User: The target is a response regulatory domain-containing protein from Bacillota.

Target sequence: MRQRYRIIIIDDDPITRMDLVEMLQEQGYNVVADGKNGEEAVALTQLWDPHLIIMDVKMPVMDGLTATGIIRGQSDASILLLTAYSHKDVVAKAKTKGVCAFLVKPVMEEEFLPAVETLLLEKQHTLEK

Starting nanobody, numbered sequentially along the chain: EVQVVESGGGLVQPGGSLRLSCAASGFTFGSRISAIGWYRQAPGNQHERVAIIDSNDITDYPDSVKGRFTISRDNAKNTGYLQMNSLKSEDTAVYYCATLLLLPSGDLKLYWGQGTQVTVSS

In silico complex, binder last:
Amino acid sequence: MRQRYRIIIIDDDPITRMDLVEMLQEQGYNVVADGKNGEEAVALTQLWDPHLIIMDVKMPVMDGLTATGIIRGQSDASILLLTAYSHKDVVAKAKTKGVCAFLVKPVMEEEFLPAVETLLLEKQHTLEK
Amino acid sequence: EVQVVESGGGLVQPGGSLRLSCAASGFTFGSRISAIGWYRQAPGNQHERVAIIDSNDITDYPDSVKGRFTISRDNAKNTGYLQMNSLKSEDTAVYYCATLLLLPSGDLKLYWGQGTQVTVSS
Repeated sequence: MRQRYRIIIIDDDPITRMDLVEMLQEQGYNVVADGKNGEEAVALTQLWDPHLIIMDVKMPVMDGLTATGIIRGQSDASILLLTAYSHKDVVAKAKTKGVCAFLVKPVMEEEFLPAVETLLLEKQHTLEK
Repeated sequence: EVQVVESGGGLVQPGGSLRLSCAASGFTFGSRISAIGWYRQAPGNQHERVAIIDSNDITDYPDSVKGRFTISRDNAKNTGYLQMNSLKSEDTAVYYCATLLLLPSGDLKLYWGQGTQVTVSS
């Protein structure tokens, strides 16, 4: 199951990005690519056609909310946003752009891994129908 | 400016073969190709990835073409290839090449070709 789904990770902080990739890979998930801003998120989504995109909200060049809007026009990928805080305005904006879920940084394994698993199980049900 | 040009499409009988080429040029000095992908779109369908090869020569294919299509590249020519064997009518589509370029800045940029028609018909 875990190897069948393509995951992309986008975060401008290289240490955070590496940590997230390692958490998923240690659990047998297929992380096909990672990138450092929203423009790269759009390009990597077009190239890999992922099932799940895990993306930071605040990034240089193009932020995660802007990238989400563009990706929603091109892809059915599930989107998990990472944010520095659970501000009501950020949550509201994420929901209006069609984001599937969000987590508040710092991202802990006990929150992160169940969220990823839930989103991929929901994706699996959609694809199997 | 960066240009990506596909060639090698055409009309072929079921069971036949074609080899598509994807030539990339116009790179900024110090840039390199990070990945090459092939995609197709038939009328009325969404586009579908049919092959990808990354900078480590790791390849991936969907089940619909696995075992029949082979992606390769020649770095000296900045060219990617898609060998398509055992073609079926379902493979009829416009085939697009995408090239992911790693710029000297460290940025990734994706460039698309214009597409080449492949028609499989008896």

Advisor: All structures and outcomes here are computed from models of the binding interface, not measured.

User: What does I58N+L102R+K109P do to the nanobody?

Advisor: It is predicted to weaken binding greatly. I58 in CDR2 and L102 and K109 in CDR3 have no lasting target contacts, yet the candidate has no reliable bound pose. Proline may distort CDR3, but the contacts don't explain the loss.

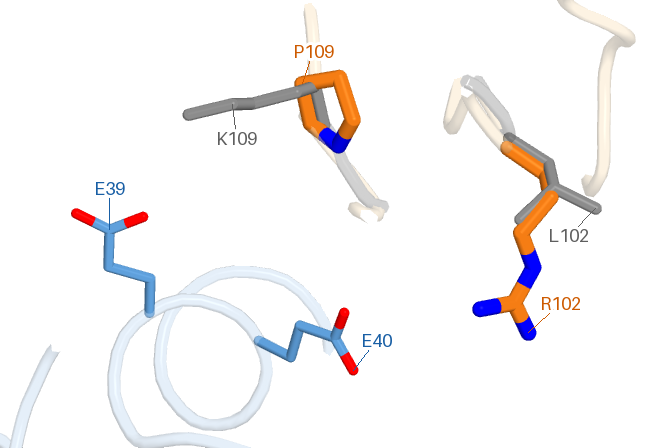
Binder swaps L102R+K109P on the earlier pose near target E39 and E40, with old side chains gray, new ones orange and target residues blue. Each close-up shows one of several predicted models, with close polar atoms joined by dashes; only those that persist from model to model count as bonds in the text.

User: How about L100H+L108V+L110D, all in CDR3?

Advisor: Predicted affinity falls sharply. In the starting design, L100 rests on target L47, L108 on target E40 and L44, and L110 on target A43 and Q46. L108's backbone also hydrogen-bonds to E40. The candidate cannot be placed with confidence, plausibly because polar or shorter side chains break up this hydrophobic packing.

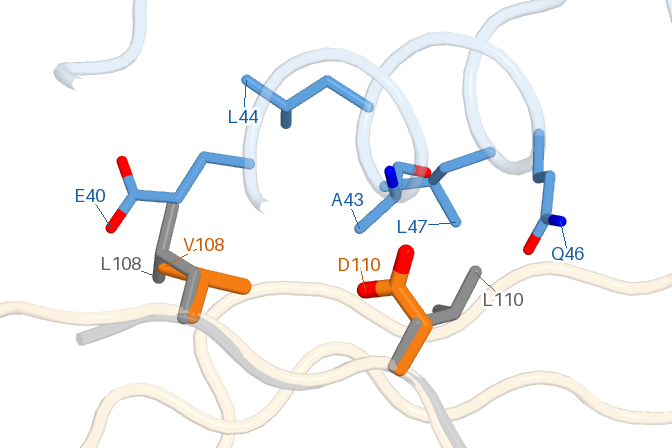
Binder swaps L108V+L110D on the earlier pose, with target E40, A43, L44, Q46 and L47.

User: And I52L+G106Y+L110D?

Advisor: This candidate is predicted to bind far worse. I52 in CDR2 originally lies against target L47 and W48, while G106 in CDR3 grazes target K36 and E40. No dependable pose remains. L110D again puts a charge where leucine packed, making it a suspect, though the other swaps could contribute.

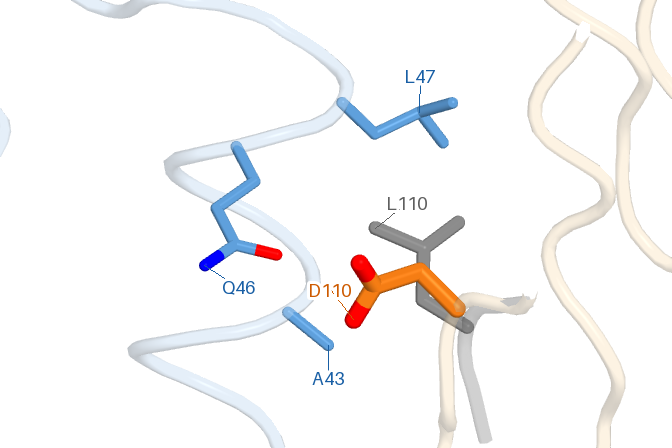
Binder swap L110D on the earlier pose, beside target A43, Q46 and L47.

User: What about D107Y alone?

Advisor: It is predicted to be strongly deleterious. D107 in CDR3 forms a salt bridge with target K36, despite sitting near the like-charged target E40. With tyrosine there is no convincing complex, suggesting that the bridge is worth more than relief from that repulsion.

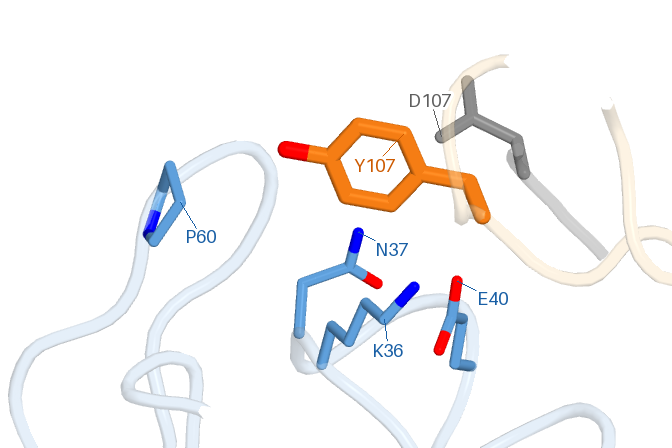
Binder swap D107Y with target K36, N37, E40 and P60.

User: How does I58N+D60E+S105R compare?

Advisor: Predicted binding is much weaker. I58 and D60 in CDR2 start without consistent contacts, and S105 in CDR3 only brushes target K36. Arginine might repel that lysine, but the candidate's pose is too uncertain to tell.

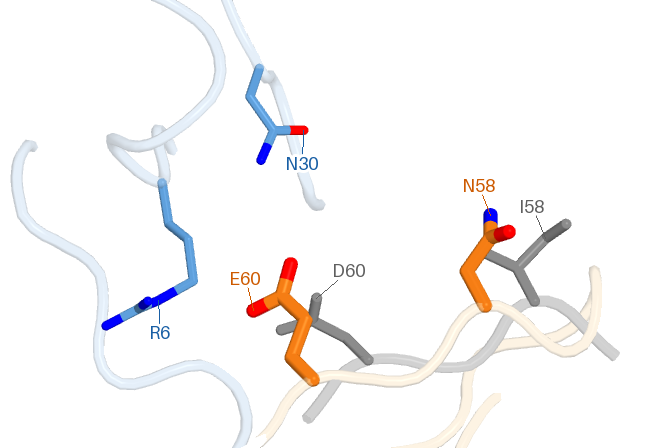
Binder swaps I58N+D60E with target R6 and N30.

User: What happens with D107W?

Advisor: Predicted affinity drops steeply. Like tyrosine, tryptophan cannot form the salt bridge to target K36 and yields no trustworthy pose. Both remove charge and add bulk, so either effect could be responsible.

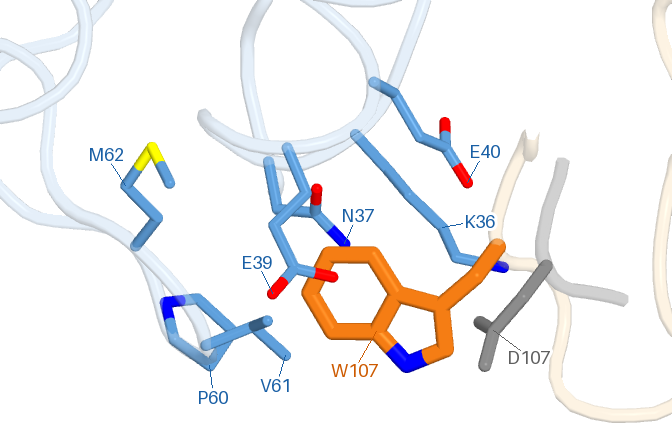
Binder swap D107W on the earlier pose, among target residues including K36, N37 and E40.

User: And F29S, in CDR1?

Advisor: It is predicted to bind far better, and becomes the working design. Neither phenylalanine nor serine here holds a target contact, so the interface offers no direct explanation. An effect on loop shape is possible.

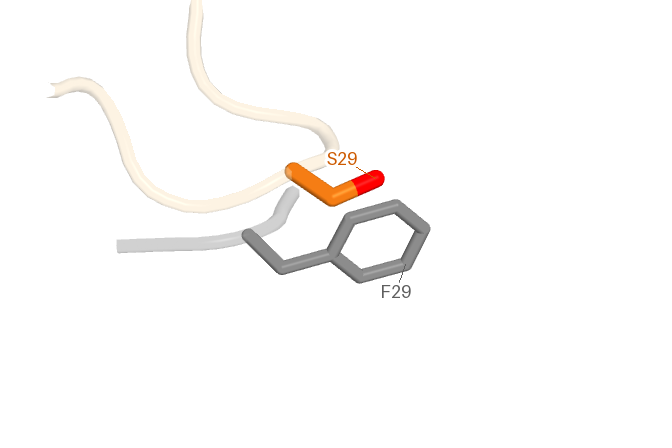
Binder swap F29S, with no target residue close enough to draw.

User: What does adding S34D do?

Advisor: Predicted affinity rises, so the working design now carries F29S+S34D. This CDR1 position has no steady partner before or after. Elsewhere, binder framework residue Y39 gains a hydrogen bond to the backbone of target Q46, while binder D60 loses a salt bridge it makes with target R6 in the F29S model. The benefit may come from a small shift in how the nanobody sits.

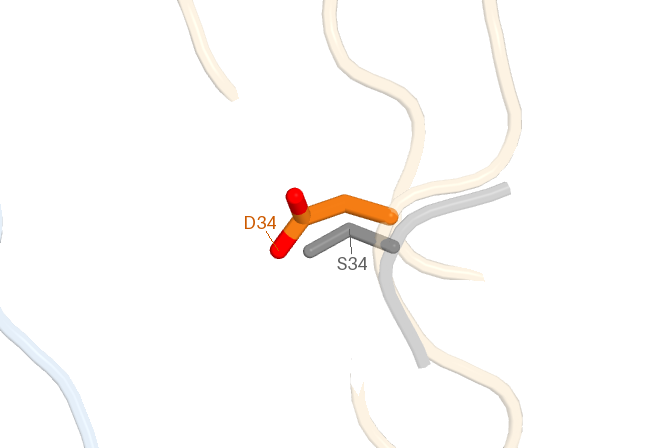
Binder swap S34D, with no target residue within drawing range.

User: How does L101I+L103T+K109P fare?

Advisor: It is predicted to be highly deleterious. None of these CDR3 residues consistently touches the target, yet changing them leaves no reliable pose. Both candidates containing K109P fare badly, which fits proline disturbing the neighboring binder contacts at L108 and L110, though neither isolates it.

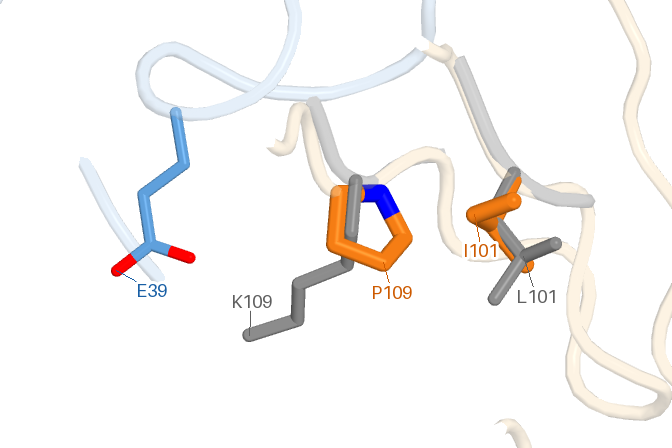
Binder swaps L101I+K109P on the earlier pose, near target E39.

User: What about A35S+I52V+L102R?

Advisor: The combination is predicted to strengthen binding, and all three swaps join the working design. S35 in CDR1 skims target L47 as alanine did, V52 keeps isoleucine's hydrophobic packing against target L47 and W48, and position 102 still has no regular partner. Binder framework residue R49 gains packing against target R6. No single swap can take the credit.

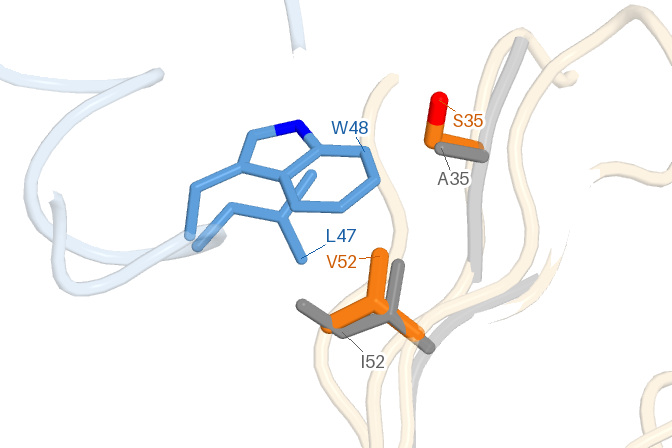
Binder swaps A35S+I52V with target L47 and W48.

User: And V52I+I58N+R102L?

Advisor: This one is predicted to bind much worse. I52 covers target L47 and W48 as valine does, and positions 58 and 102 remain without stable contacts. However, binder D54 in CDR2 loses its packing against target W48, which may contribute. I58N has now appeared in three poor candidates, always with other swaps.

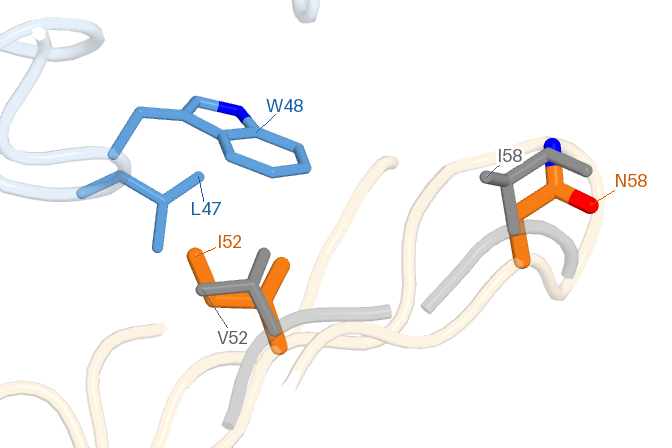
Binder swaps V52I+I58N with target L47 and W48.

User: What comes of D54W+G106D+L108Q?

Advisor: A large fall in affinity is predicted. In the working design, D54 leans on target W48, G106 lightly touches target K36 and E40, and L108 lies across target E40 and L44. The candidate has no clear placement. Tryptophan might crowd W48, aspartate might repel E40, and glutamine may suit L44 poorly, but these effects cannot be separated.

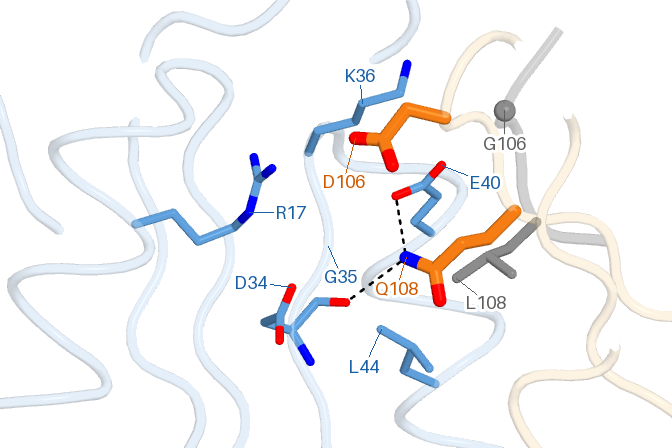
Binder swaps G106D+L108Q among target residues including K36, E40 and L44.

User: How about L110R by itself?

Advisor: It is predicted to weaken binding severely. L110 nestles against target A43, Q46 and L47 in the working design, and arginine leaves no credible pose. Together with the L110D candidates, this suggests that this stretch of helix prefers a hydrophobic partner to a charge of either sign.

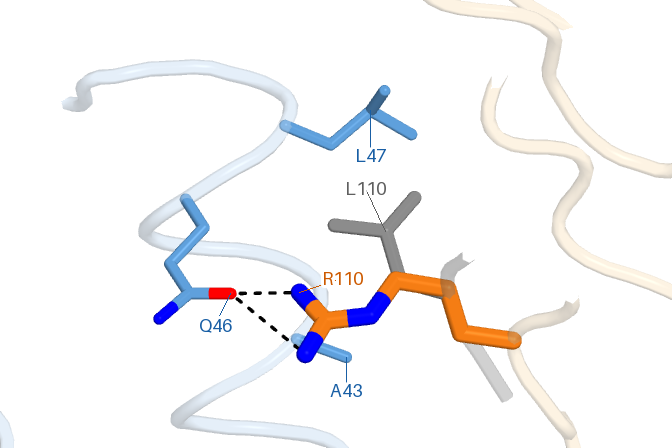
Binder swap L110R with target A43, Q46 and L47.

User: What does V52Y+L100I+D107N do?

Advisor: Predicted binding is far worse, and the nanobody adopts a different pose. Position 52 moves from target L47 and W48 to P14 and I15, and position 100 from target L47 to I15 and M18. N107 has no lasting contact to replace the salt bridge with target K36. Altered packing and lost charge may together disfavor the original site.

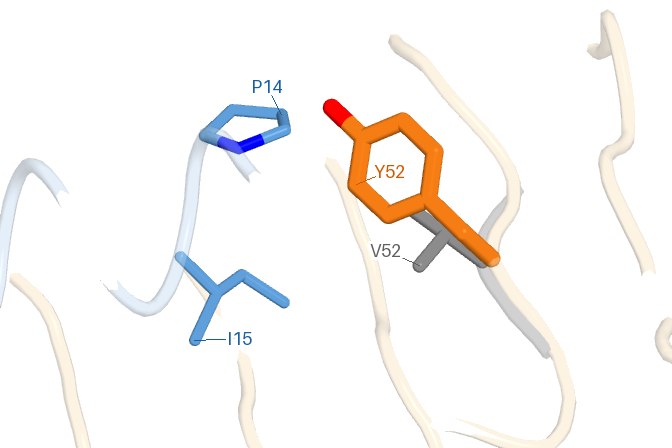
Binder swap V52Y with target P14 and I15, the old binder laid onto the new pose.

User: And V52I alone?

Advisor: It is predicted to be neutral, so the working design keeps valine. Both branched hydrophobic side chains sit against target L47 and W48. This suggests that the loss with V52I+I58N+R102L involves I58N, R102L or both, and that the gain with A35S+I52V+L102R owes little to I52V alone.

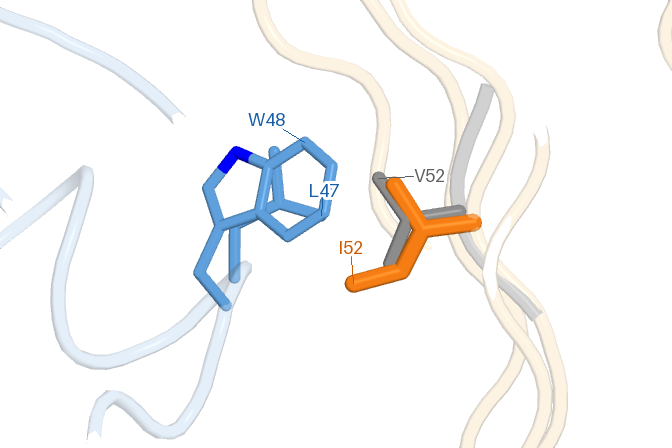
Binder swap V52I with target L47 and W48.

User: What about S35Y?

Advisor: Predicted affinity falls a long way. S35 only just reaches target L47, and with tyrosine the model finds no dependable complex. Alanine and serine both fit here, so the ring is probably too large.

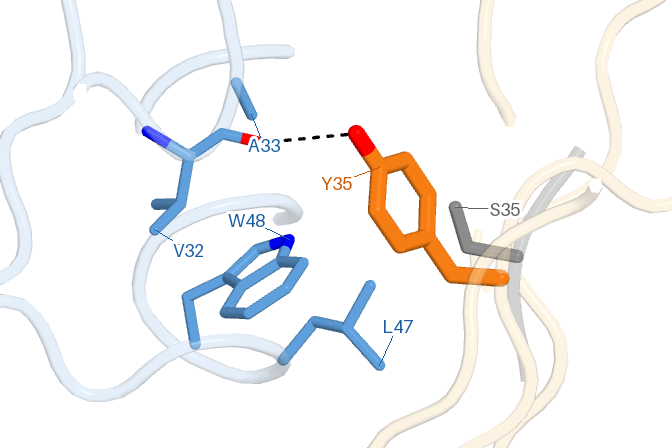
Binder swap S35Y with target V32, A33, L47 and W48.

User: Which design ranks highest overall?

Advisor: The working design with F29S+S34D+A35S+I52V+L102R, which is predicted to bind far better than the start and has a confidently modelled interface.

Its sequence: EVQVVESGGGLVQPGGSLRLSCAASGFTSGSRIDSIGWYRQAPGNQHERVAVIDSNDITDYPDSVKGRFTISRDNAKNTGYLQMNSLKSEDTAVYYCATLLRLPSGDLKLYWGQGTQVTVSS

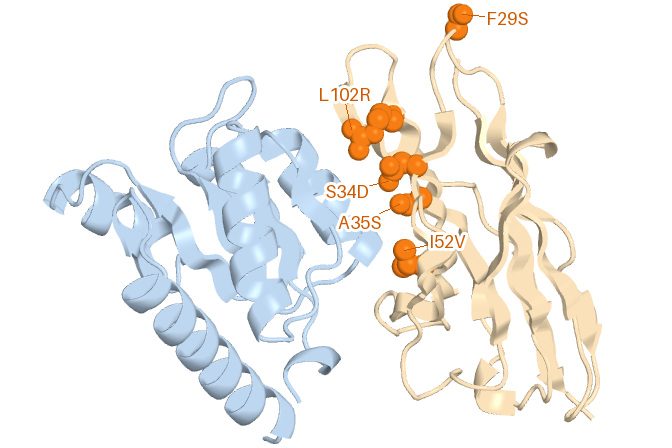
The whole final complex, with the target pale blue, the binder pale orange and side chains that differ from the start as orange spheres.

User: What does this target want from a binder?

Advisor: The predictions favor hydrophobic packing along the target helix from E40 to W48. That means leucines at binder positions 100, 108 and 110, and valine or isoleucine at 52. Binder Y39 adds packing against target L47 and hydrogen bonds to the backbone of target Q46 and L47, while binder D54 and D60 rest on target W48. Beside this patch, they favor aspartate at binder 107, paired with target K36.

They also favor a small residue at binder 35, along with serine at 29 and aspartate at 34, whose benefits appear indirect.

The clearest things to avoid in the binder are tyrosine or tryptophan at 107, arginine at 110 and tyrosine at 35, each predicted to be strongly deleterious alone. L110D, I58N and K109P also warrant caution, though they appear only in combinations.